Editing a minibinder against a cysteine metabolism repressor

The starting design was an 85-residue helical minibinder modelled against the cysteine metabolism repressor from Bacillota. Nothing was measured in a lab: every structure and outcome here was computed.

Target sequence: MRISTKGRYALMVLIDLAEQGQEKPVSLRSVAERQGISEKYLEGIVARLVAADLVDSIRGKYGGYRLSKAPEEYTIIEILLATEESMAIISTLDEGVSTDAVINERTVGFWAGLQNYIHDYLGSVTLQDVIDGTYAKLDTKYDNWDGSI

Starting binder: SEAMELAAKIASAIRAIDVELVRKLVKEFINNPKFQGYLGELELIFLAAKEEKQKELTYKEFAELSKLYLEIYKARREYEARQRQ

The binder's third helix lay against a target loop around Ala88 and a helix bearing Ala112. Its fourth helix ran from the target's Arg48 past Leu81 to Asp120. Each variant was compared with the parent sequence, the best design up to that point.

The first variant changed binder lysine 67 to tryptophan. The lysine had rested on target Ala52 and formed a salt bridge with Asp53. With the parent as the baseline, predicted affinity fell sharply. No reliable pose emerged, perhaps because a bulky, neutral ring could neither fit there nor pair with the aspartate.

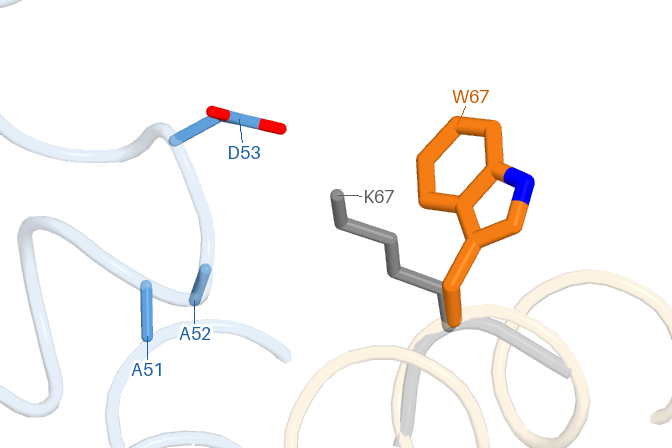
Lysine 67 to tryptophan, overlaid on the parent's pose near Ala52 and Asp53, with the old side chain gray, the new one orange and target residues blue. Here and below, any dashes link polar atoms that lie close in one sampled model; the text goes by what most predictions agree on, which may be fewer bonds.

Next came leucine 44 to lysine with glutamate 52 to arginine. The leucine had nestled among target Ile90, Val108, Trp111, Ala112 and Gln115, while the glutamate only grazed Thr99 and nearby residues. With both present, the predicted hold loosened. Lys44 hydrogen-bonded to target Asn116 but kept only Ala112 of its old partners, suggesting that charge suited this greasy patch poorly, though Arg52 may have contributed.

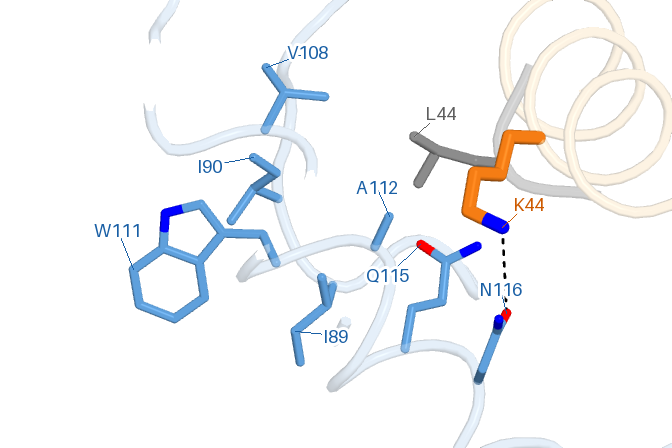
Leucine 44 to lysine, with target Ile90, Trp111, Ala112 and Asn116.

Another variant changed leucine 47 to tyrosine, where the leucine had touched target Met87 and Ala88. Once this was introduced, the modelled interaction weakened. The ring added contacts with target Leu81 and Ser86 and a hydrogen bond to Met87's backbone, but binder Leu44 lost Ile90 and Glu43 lost a hydrogen bond. The extra bulk may have unsettled its neighbors.

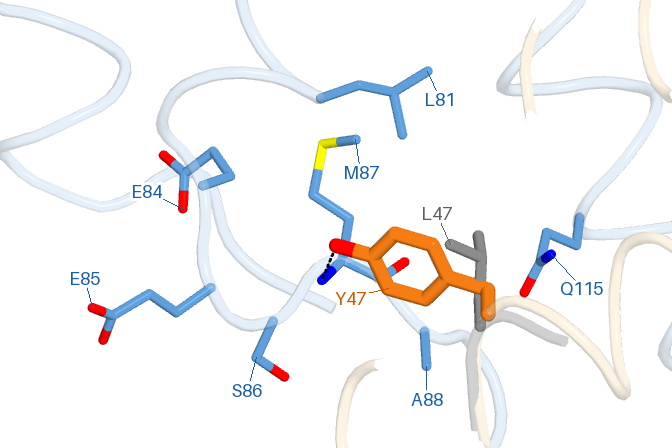
Leucine 47 to tyrosine, with target Leu81, Ser86, Met87 and Ala88.

Isoleucine 45 to lysine was paired with leucine 70 to tyrosine. The isoleucine had met target Ile103, and the leucine Ile77, Glu78 and Leu81. The pair likely disfavored complex formation, and heavily so in the prediction. The model found no dependable pose. Either charge or bulk could have spoiled a nonpolar contact.

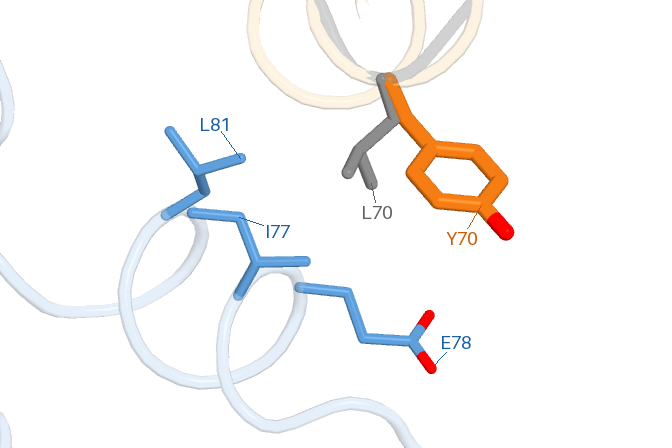
Leucine 70 to tyrosine, overlaid on the parent's pose beside target Ile77, Glu78 and Leu81.

Leucine 44 to isoleucine revisited the patch around target Trp111 and Ala112. If this edit were made, the model indicated, binding would probably improve, so it entered the parent sequence. Ile44 touched just Ala112 and Gln115, while binder Tyr73 gained a hydrogen bond to target His119's backbone. The shrunken local contacts did not explain the gain.

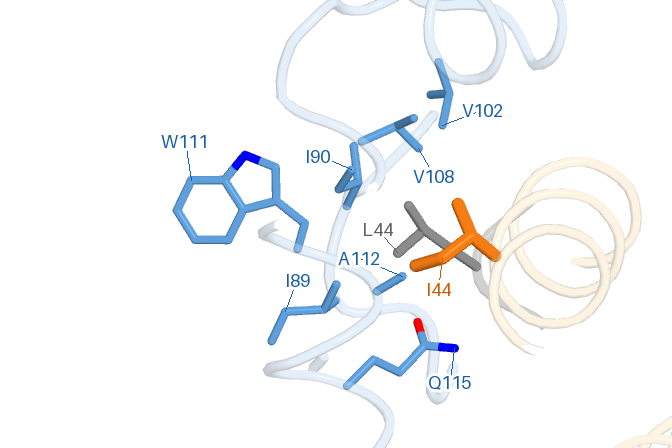
Leucine 44 to isoleucine, with target Ile90, Trp111, Ala112 and Gln115.

Tyrosine 59 to aspartate replaced a ring lying against target Ala47 and Arg48. Scoring it suggested essentially unchanged predicted binding, and the parent stayed. The aspartate formed a salt bridge with Arg48, which plausibly made up for the lost packing.

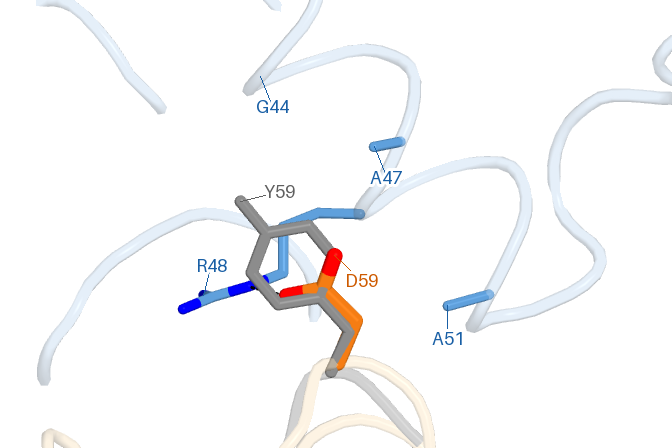
Tyrosine 59 to aspartate, with target Ala47 and Arg48.

Glutamine 54 to methionine came with arginine 76 to glutamine. Gln54 had leaned on target Glu85, and Arg76 had hydrogen-bonded to Asn116 and paired with Asp120. Against the parent, predicted affinity dropped steeply. No trustworthy pose remained. Losing the salt bridge was one possible cause, inseparable here from the methionine's effect.

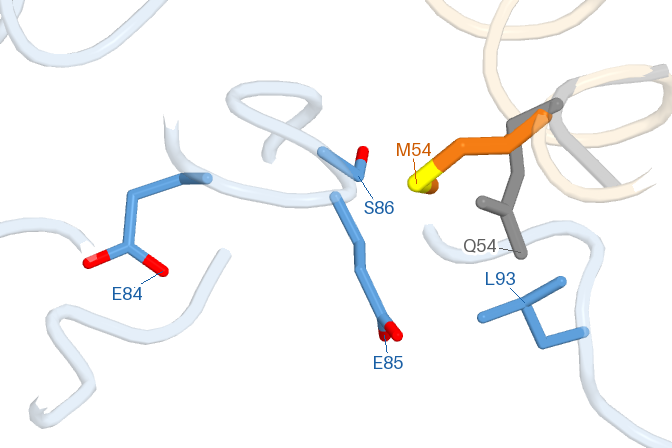
Glutamine 54 to methionine, overlaid on the parent's pose near target Glu85 and Ser86.

The next variant combined leucine 47 to arginine and glutamate 51 to glutamine. Leu47 had touched target Ala88, while Glu51 hydrogen-bonded to Ser86, Ser91 and Thr92. With these edits, the computed hold loosened greatly. The binder shifted, with both new residues meeting target Asp94, the arginine through a salt bridge. That pairing apparently could not replace the original loop contacts.

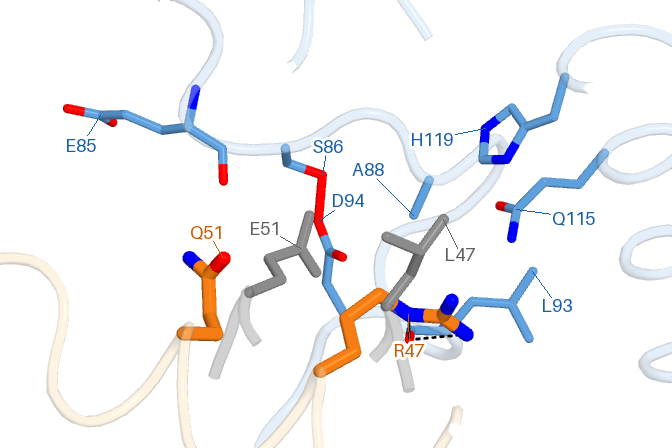
Leucine 47 to arginine and glutamate 51 to glutamine, with target Ser86, Ala88, Leu93 and Asp94.

Phenylalanine 62 to tyrosine accompanied tyrosine 69 to leucine. Phe62 had contacted target Ala82 and Glu85, while Tyr69 lay on Leu81 and hydrogen-bonded to His119. Once both were introduced, the predicted interaction weakened. Tyr62 bonded to the backbone of target Glu84, but Leu69 no longer reached His119, and binder Tyr73 lost its bond there too. Those losses may have outweighed the gain.

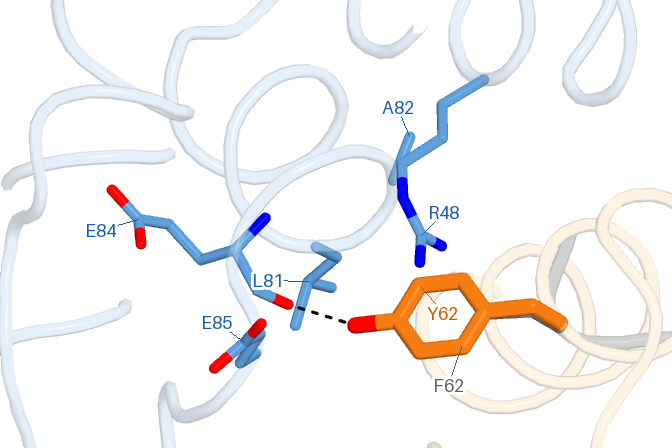
Phenylalanine 62 to tyrosine, with target Ala82, Glu84 and Glu85.

Serine 66 to threonine was tried with lysine 67 to glutamate. The serine had hydrogen-bonded to target Leu81's backbone, and the lysine had paired with Asp53. By prediction, the combination likely disfavored complex formation. Thr66 touched Leu81 without the bond, and Glu67 found no stable partner, perhaps repelled by Asp53. Either loss could have mattered.

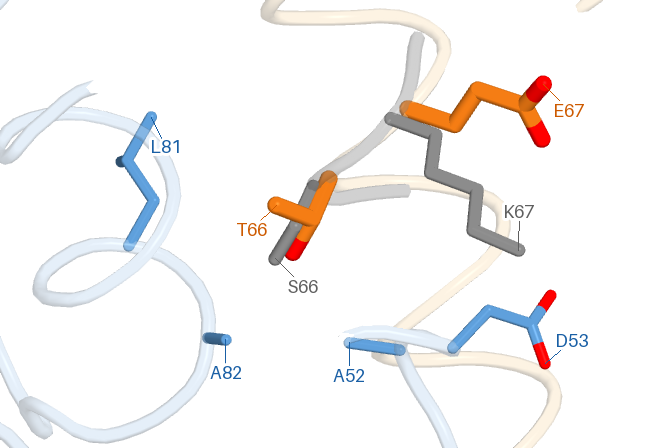
Serine 66 to threonine and lysine 67 to glutamate, with target Asp53 and Leu81.

Then came glutamate 43 to glutamine and alanine 48 to leucine. Glu43 had only brushed target Gln115 and Asn116, while Ala48 touched Thr99 and made a backbone hydrogen bond with Thr92. With both made, predicted binding improved, and the variant became the parent. Gln43 stayed peripheral, but Leu48 reached target Ala88, Ile90, Thr99 and Val102. Filling that largely nonpolar space was a plausible reason, though neither edit was tested alone.

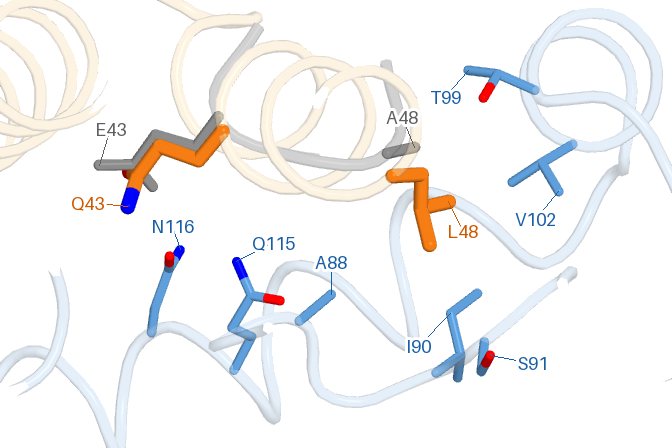
Alanine 48 to leucine and glutamate 43 to glutamine, with target Ile90, Thr99, Val102 and Gln115.

Lysine 60 to glutamate altered a residue that scarcely reached target Ala51. The computed result suggested about the same binding, so the parent was kept. The glutamate was equally detached, which probably explained why reversing the charge mattered so little.

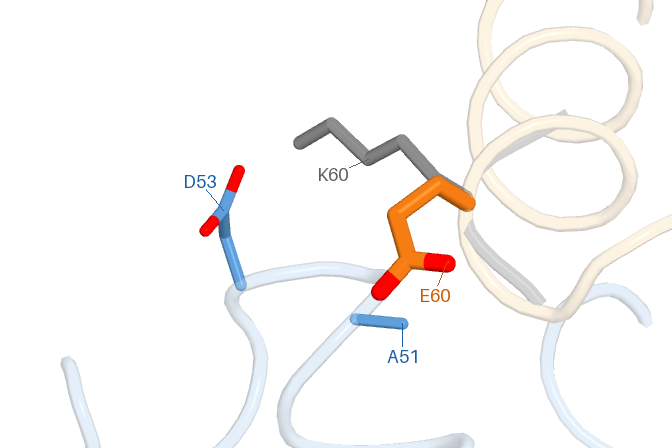
Lysine 60 to glutamate, with target Ala51 and Asp53.

Glycine 40 to aspartate was joined by phenylalanine 62 to histidine. The glycine had skimmed target Ala112 and Asn116, and the phenylalanine rested on Ala82. Relative to the parent, predicted affinity rose, and both edits were carried forward. Asp40 settled against Ala112, while His62 hydrogen-bonded to the backbone of target Leu81, Ala82 and Glu84. A small polar ring may have suited that exposed backbone, although the aspartate could share the credit.

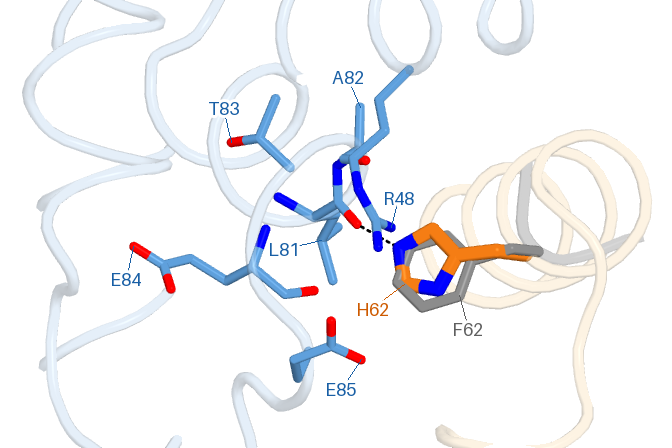
Phenylalanine 62 to histidine, with target Leu81, Ala82 and Glu84.

Isoleucine 44 to methionine was combined with leucine 47 to isoleucine. Ile44 by then touched target Ile90, Trp111, Ala112 and Gln115, and Leu47 touched Met87 and Ala88. With the pair present, the expected hold slackened. Both replacements kept those partners, but binder Asp40, Glu41 and Leu48 each lost a contact, hinting that shape mattered as well as greasiness.

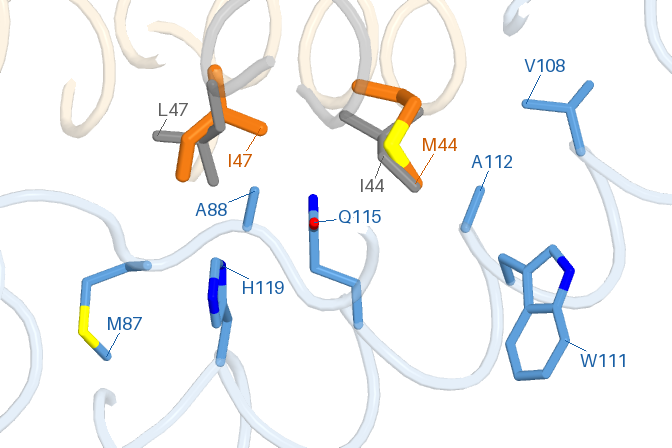
Isoleucine 44 to methionine and leucine 47 to isoleucine, with target Met87, Ala88, Trp111 and Ala112.

Another variant made isoleucine 44 to histidine, in that same patch, and alanine 49 to isoleucine, where the alanine touched target Thr99 and made a backbone hydrogen bond with it. Once these were in, the modelled interaction weakened. His44 retained only Ala112, and Ile49 kept the contact but lost the bond. Polarity at the first site or crowding at the second could have been responsible.

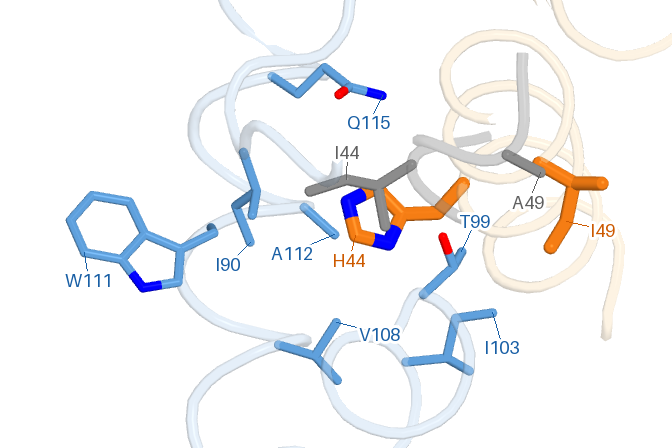
Isoleucine 44 to histidine and alanine 49 to isoleucine, with target Ile90, Thr99, Trp111 and Ala112.

Arginine 76 to valine replaced the side chain that bonded to target Asn116 and Asp120. The prediction was that this likely disfavored complex formation. Valine hardly reached Asn116 and made no salt bridge, suggesting that the site needed arginine's length and charge.

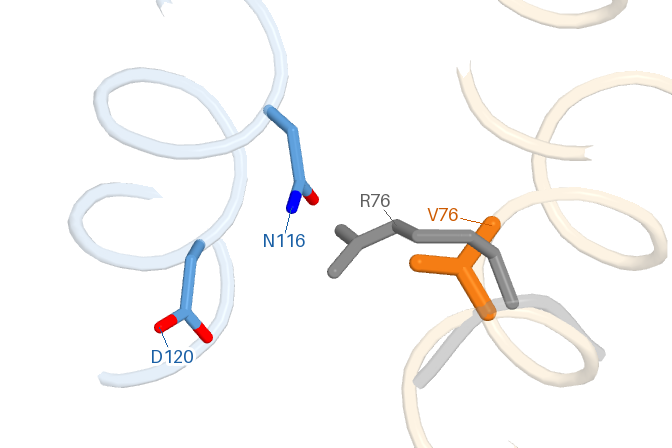
Arginine 76 to valine, with target Asn116 and Asp120.

The best design overall carried Asp40, Gln43, Ile44, Leu48 and His62. It had a confidently modelled interface and was predicted to bind far better than the start.

Final binder: SEAMELAAKIASAIRAIDVELVRKLVKEFINNPKFQGYLDELQIIFLLAKEEKQKELTYKEHAELSKLYLEIYKARREYEARQRQ

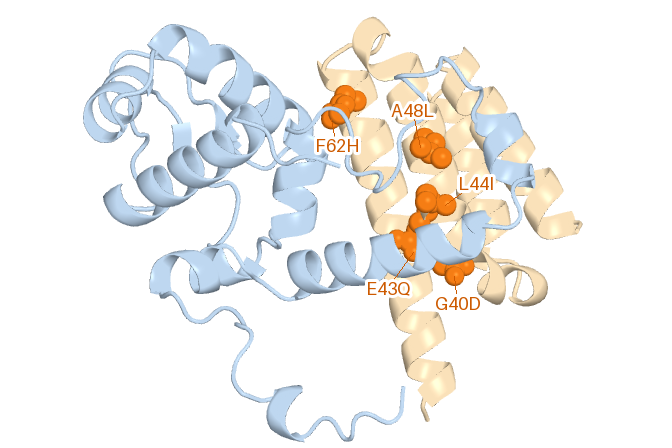
The final complex, with the target pale blue, the binder pale orange and side chains that differ from the start as orange spheres.

For this target, the predictions favored nonpolar side chains of the right shape on the binder's third helix: isoleucine at 44 against target Trp111 and Ala112, leucine at 47 against Met87 and Ala88, and leucine at 48 toward Ile90 and Val102. Binder Ile45 and Leu70 also looked worth keeping. Around this packing, the favored designs used binder Glu51 to hydrogen-bond to the target's loop, His62 and Ser66 to bond to the backbone near Leu81, and Tyr69 and Tyr73 to hold His119. Positive residues at 67 and 76 matched target Asp53 and Asp120, whereas binder positions 59 and 60 tolerated acidic replacements.

The predictions argued against polar or charged residues at 44, large rings at 47 or 67, and giving up either of those salt bridges. Since many edits came in pairs, including those at 48 and 62, several of these preferences remained inferences.